# Design review: an antibody Fv against a bacterial endonuclease

Target endonuclease: MKPWYVYILRCADDTLYTGITNDLEMRLRTHAEGRGAKYTRGRLPVELLYREQATSRGEATRREMAIKRLPRQGKLALVGGQGG

Starting Fv: VH: DVQLVESGGGLVQPGGSLRLSCTVSGISLSLYGITWVRQAPGKGLEYIGYIFSSGATNYADSVKGRFTISKDTSKNTVYLQMNSLRAEDTAVYYCARGLGGNTAMNLWGQGTLVTVSS VL: DIQMTQSPSTLSASVGDRVTITCQSSQNIKNNDGLSWYQQKPGKAPKLLIYWASILQSGVPSRFSGSGSGTEFTLTISSLQPDDFATYYCAGRVRLSPWTFGQGTKLEIK

The heavy chain met target helix residues Leu24 and Glu25, the stretch from Pro45 to Arg51, and the C-terminal tail. The light chain covered the target's Arg10–Asp14 segment and the helix running from Arg72 to Gly80. Numbering is sequential along each chain.

All structures and outcomes were computed, not measured. Each trial was compared with the baseline, the best design up to that point.

## 1. Heavy Ser30Arg

Predicted binding was essentially unchanged by heavy Ser30Arg. Both side chains rested against target Glu25 from CDR-H1. Arginine formed no salt bridge there and lay near target Arg29, whose like charge may have offset any benefit.

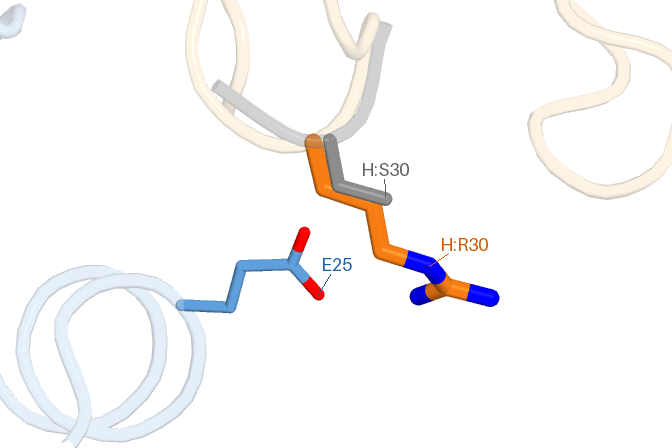
Heavy Ser30Arg beside target Glu25, with the old side chain gray, the new one orange and the target blue. Dashes in these pictures mark polar contacts in a single prediction; some don't hold up in repeat predictions, and the text doesn't count them.

## 2. Heavy Phe52Ile

Heavy Phe52Ile sent computed binding sharply down. The CDR-H2 phenylalanine had lain against target Pro45 and Glu47, and the variant could not be placed reliably. Aromatic faces stack well on proline, which branched isoleucine probably could not imitate.

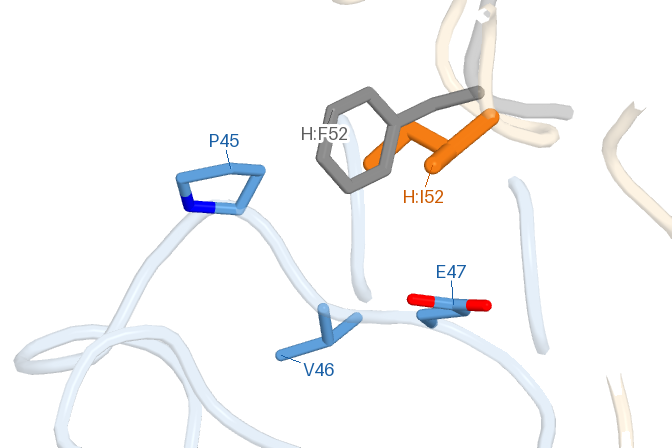
Heavy Phe52Ile with target Pro45, Val46 and Glu47.

## 3. Heavy Tyr50Val + Gly100Arg

With heavy Tyr50Val + Gly100Arg, predicted binding was much weaker, and the pose became uncertain. Valine could not supply the tyrosine's hydrogen bond to target Glu47. Arginine added bulk where the CDR-H3 glycine had grazed target Leu48, Leu49, Val79 and Gln82. Either could have been responsible.

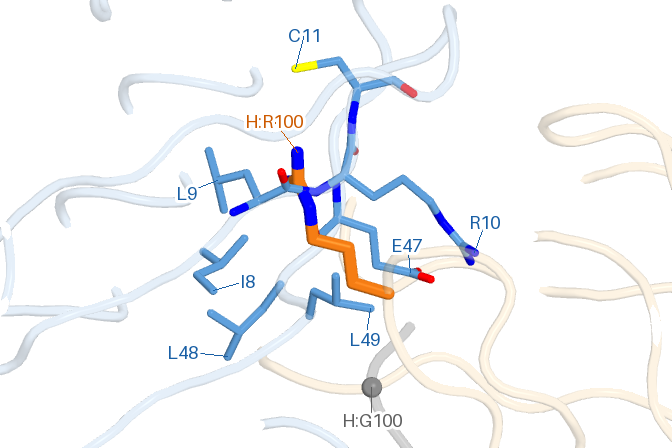
Heavy Gly100Arg overlaid on the earlier pose, near target Arg10, Glu47, Leu48 and Leu49.

## 4. Light Tyr51Glu

Light Tyr51Glu was computed to be unfavorable and gave no dependable pose. This framework tyrosine had touched target Gly80 and hydrogen-bonded to its backbone. Glutamate, an acceptor rather than a donor, probably suited the exposed carbonyls of a helix end poorly.

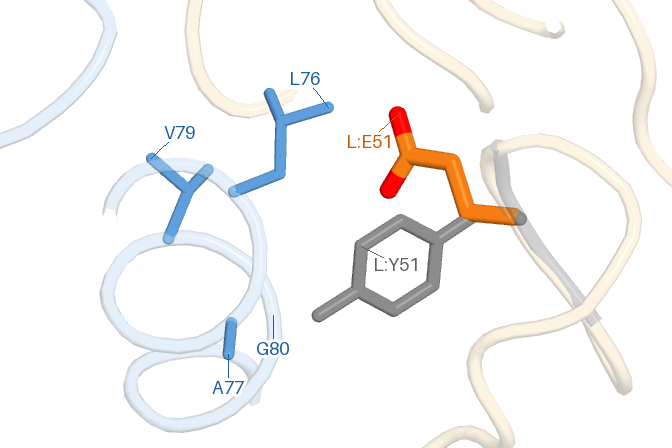
Light Tyr51Glu near target Leu76, Val79 and Gly80.

## 5. Heavy Ser28Arg

Computed binding held level with heavy Ser28Arg. Where the CDR-H1 serine had only brushed target Glu25, arginine formed a salt bridge, and heavy Ser30 gained a hydrogen bond to the same glutamate. Repulsion from nearby target Arg51 may have cancelled these gains.

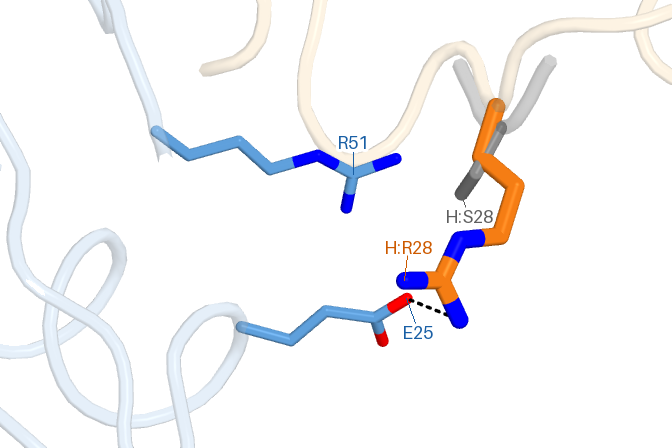
Heavy Ser28Arg with target Glu25 and Arg51.

## 6. Light Asp33Asn

Light Asp33Asn made predicted binding far weaker, leaving the complex ill-defined. The CDR-L1 aspartate had formed a salt bridge with target Arg72 while sitting near target Asp14. Asparagine kept the size but removed the charge, suggesting that the attraction outweighed the repulsion.

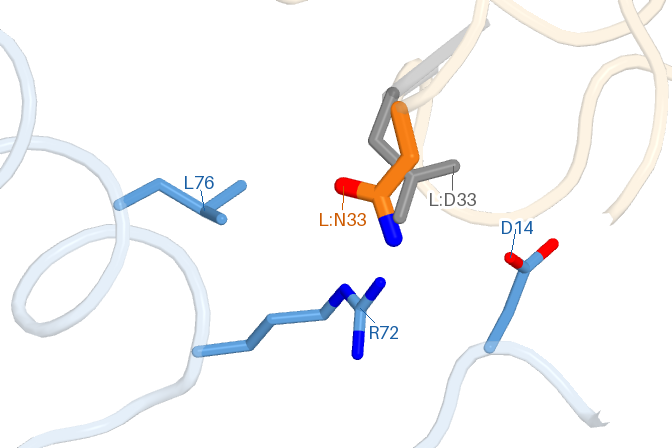
Light Asp33Asn superimposed on the earlier pose, with target Asp14, Arg72 and Leu76.

## 7. Heavy Gly101Asp

Heavy Gly101Asp was computed to be strongly unfavorable. The CDR-H3 glycine had made a backbone-to-backbone hydrogen bond with target Leu48, but the variant had no trustworthy placement. So close an approach probably left little room for a side chain, especially a charged one.

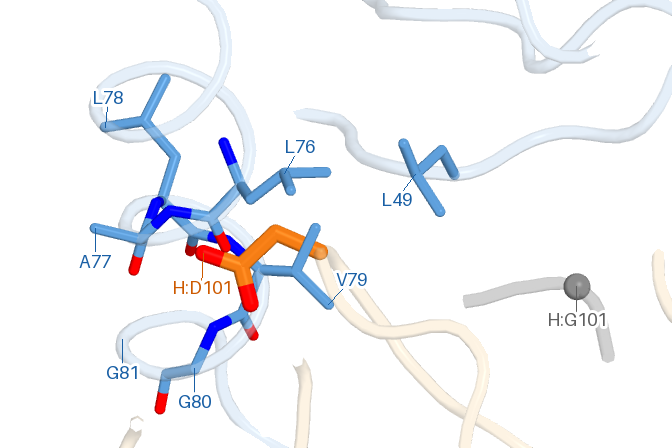
Heavy Gly101Asp laid onto the earlier pose, near target Leu49, Leu76, Val79 and Gly80.

## 8. Light Arg93Thr

Computed binding went down with light Arg93Thr, and the pose was unreliable. The CDR-L3 arginine had sat near target Arg10, so removing its charge might have seemed helpful. The baseline's contacts did not explain the loss.

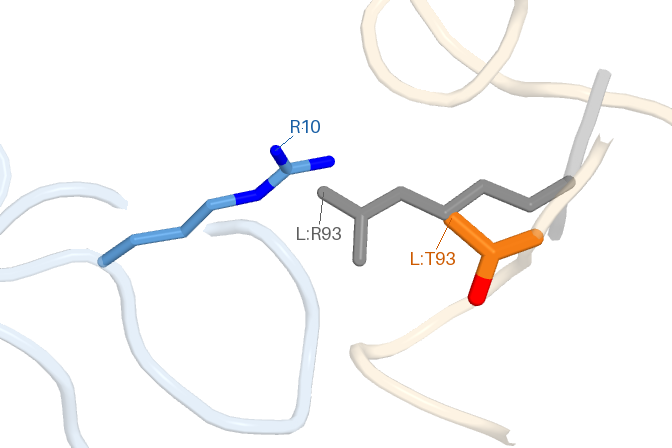
Light Arg93Thr beside target Arg10.

## 9. Heavy Phe52Arg

Predicted binding was much weaker with heavy Phe52Arg. Although arginine could in principle pair with target Glu47, no convincing complex emerged. As with isoleucine, the likely cost was losing the ring against target Pro45 and Glu47.

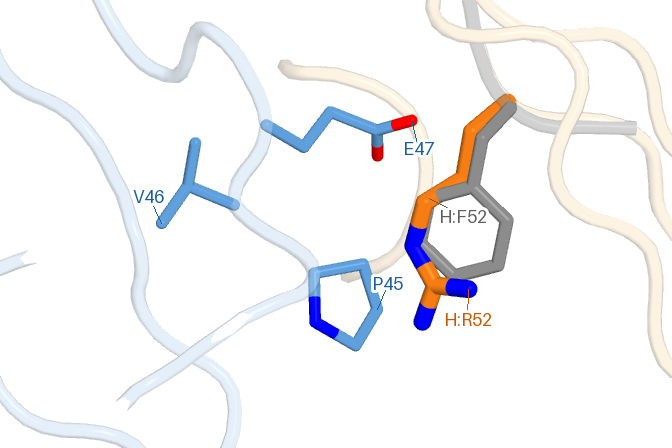
Heavy Phe52Arg overlaid on the earlier pose, with target Pro45, Val46 and Glu47.

## 10. Heavy Asn106His

Computed binding went up with heavy Asn106His, which became the baseline. Neither residue touched the target consistently, so direct contacts offered no explanation. An effect on the shape of CDR-H3 was possible.

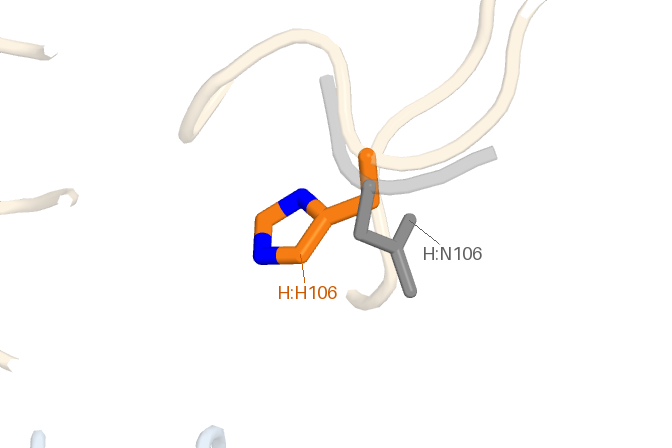
Heavy Asn106His, with no target residue close enough to draw.

## 11. Heavy Tyr50Ser + light Leu96Arg

Heavy Tyr50Ser + light Leu96Arg lowered computed binding steeply and left the pose unresolved. In this baseline, the tyrosine only skimmed target Glu47, while the CDR-L3 leucine lay against target Ala12. Shrinking one and charging the other could both have hurt.

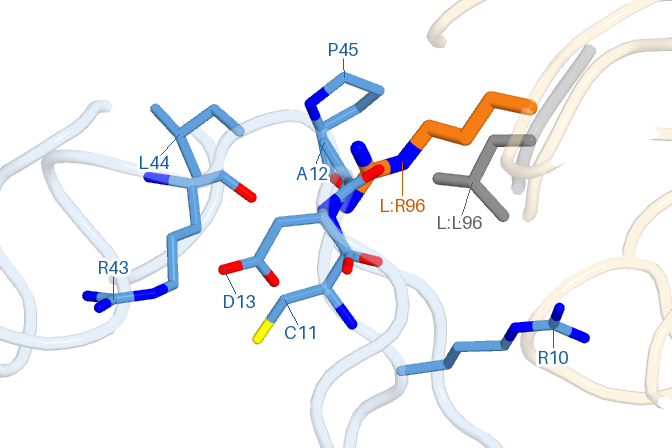
Light Leu96Arg set onto the earlier pose, near target Arg10, Ala12, Leu44 and Pro45.

## 12. Light Leu96Arg

On its own, light Leu96Arg made predicted binding weaker. Arginine kept the contact with target Ala12, reached Pro45 and hydrogen-bonded to the Leu44 backbone, but its charge may have suited this largely nonpolar patch poorly. The larger loss in trial 11 suggested that heavy Tyr50Ser had added a cost.

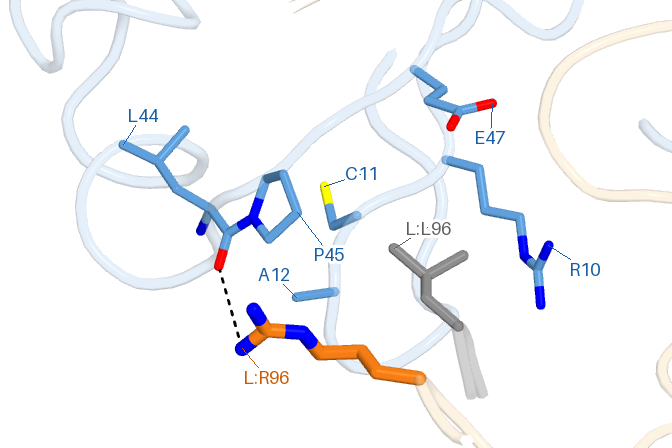
Light Leu96Arg with target Arg10, Ala12, Leu44 and Pro45.

## 13. Heavy Ser30Arg + light Leu96Met

Heavy Ser30Arg + light Leu96Met was computed to be favorable, and both mutations were carried forward. Heavy Arg30 still simply rested on target Glu25. Flexible, uncharged methionine extended leucine's contact with target Ala12 to Arg10, Cys11, Pro45 and Glu47. Since Ser30Arg had been neutral earlier, methionine was the likelier contributor, although it was not tested alone.

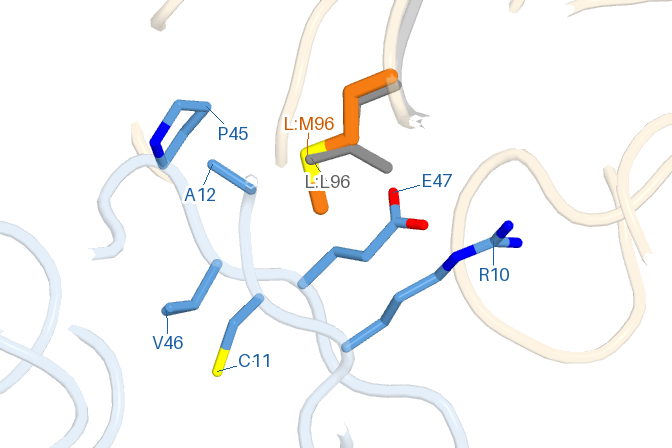
Light Leu96Met among target Arg10, Cys11, Ala12, Pro45 and Glu47.

## 14. Light Gly34Tyr + Leu35Val + Arg95Ile

Computed binding fell a long way with light Gly34Tyr + Leu35Val + Arg95Ile, and no reliable pose remained. Light Arg95 had lain against target Asp13 and Asp14, its backbone hydrogen-bonding to the latter. Light Gly34 and Leu35 had no lasting target contacts, but replacing them could have distorted CDR-L1 beside light Asp33.

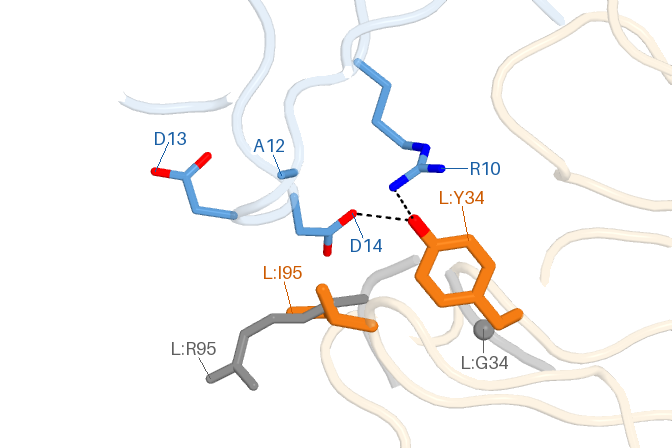
Light Arg95Ile and Gly34Tyr near target Arg10, Ala12, Asp13 and Asp14.

## 15. Light Tyr51Lys + Arg95Ile + Trp99Leu

Predicted binding was stronger with light Tyr51Lys + Arg95Ile + Trp99Leu, the next baseline. Tyrosine had by then been only grazing target Gly80, whereas lysine sat against it and donated a backbone hydrogen bond. Isoleucine retained contact with target Asp13 and Asp14 without the earlier backbone bond, so the CDR-L1 mutations probably drove the loss in trial 14. Light position 99 made no consistent target contact in either form.

The contacts of CDR-H3 also shifted. Heavy Leu99 settled against target Gln82, heavy Gly100 hydrogen-bonded through its backbone to target Arg10, and heavy His106 bonded to the target Gly84 backbone. Heavy Gly101 and Asn102 lost their bonds to target Leu48 and Glu47, and light Met96 left Glu47. No single mutation could be credited.

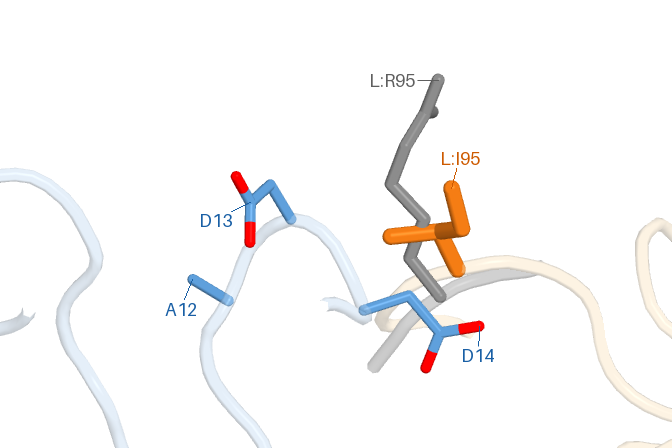
Light Arg95Ile with target Ala12, Asp13 and Asp14.

## 16. Heavy Tyr50Asn + Arg97Thr + light Lys51His

Heavy Tyr50Asn + Arg97Thr + light Lys51His was computed to be highly unfavorable, with no settled pose. The original side chains had hydrogen-bonded to target Glu47, the Gly84 backbone and the Gly80 backbone, respectively. The shorter replacements may have fallen out of reach, but their effects could not be separated.

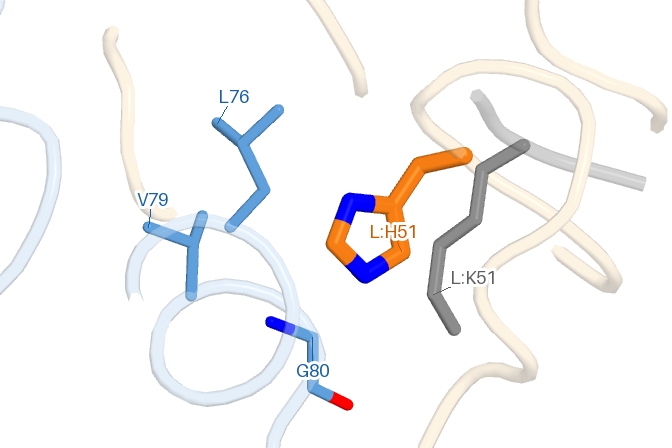
Light Lys51His near target Leu76, Val79 and Gly80.

## 17. Heavy Tyr50Phe + light Arg93Gln

With heavy Tyr50Phe + light Arg93Gln, predicted binding was far weaker and the placement doubtful. Phenylalanine lacked the hydroxyl that bonded to target Glu47. Glutamine could not keep the salt bridge that light Arg93 made with target Asp14 in this baseline. Either loss might have mattered.

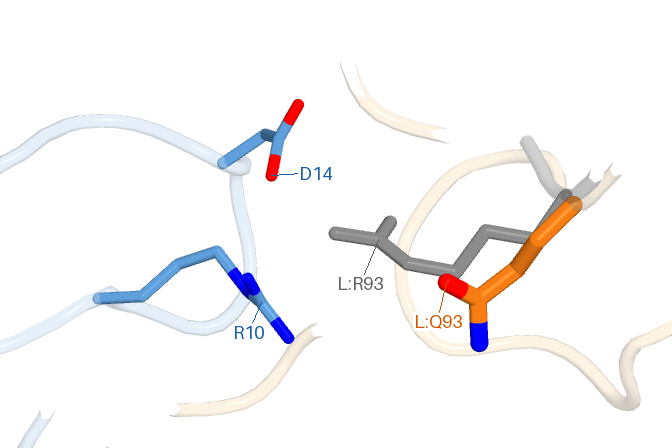
Light Arg93Gln overlaid on the earlier pose, with target Arg10 and Asp14.

## The final design and what the predictions favored

The best design came from trial 15 and carried heavy Ser30Arg + Asn106His and light Tyr51Lys + Arg95Ile + Leu96Met + Trp99Leu. Its interface was modelled with confidence, and its predicted binding was far stronger than at the start.

Final Fv: VH: DVQLVESGGGLVQPGGSLRLSCTVSGISLRLYGITWVRQAPGKGLEYIGYIFSSGATNYADSVKGRFTISKDTSKNTVYLQMNSLRAEDTAVYYCARGLGGNTAMHLWGQGTLVTVSS VL: DIQMTQSPSTLSASVGDRVTITCQSSQNIKNNDGLSWYQQKPGKAPKLLIKWASILQSGVPSRFSGSGSGTEFTLTISSLQPDDFATYYCAGRVIMSPLTFGQGTKLEIK

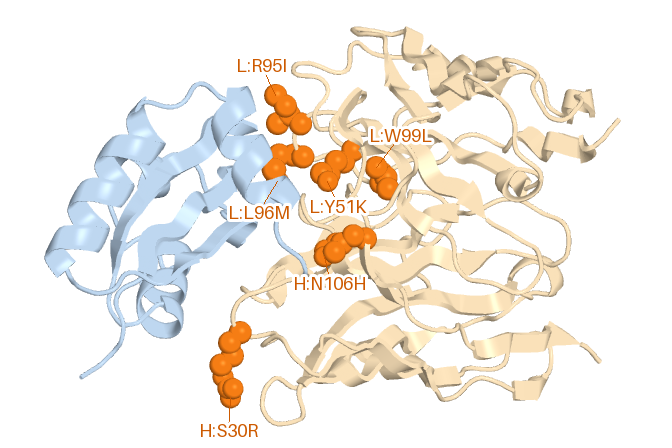
The final complex, with the target pale blue, the binder pale orange and the mutated side chains as orange spheres.

The predictions most clearly favored an aromatic ring at heavy 52 against target Pro45, an acid at light 33 facing target Arg72, and glycine at heavy 101. They also supported arginine at light 93 near target Asp14 and tyrosine at heavy 50 for target Glu47, although that tyrosine was only ever replaced alongside other mutations.

Long hydrogen-bond donors at light 51 and heavy 97 suited the target backbone at Gly80 and Gly84. An uncharged, hydrophobic side chain at light 96 suited target Ala12. Heavy Leu31 and Tyr32 and light Trp52, all untested, covered the target's nonpolar surfaces around Leu48 and Leu76.

The predictions argued against an acid at light 51, arginine at light 96 and, less certainly, bulk at heavy 100 or light 34. Adding arginine near target Glu25 brought no computed gain by itself, perhaps because the target's own arginines stood so close.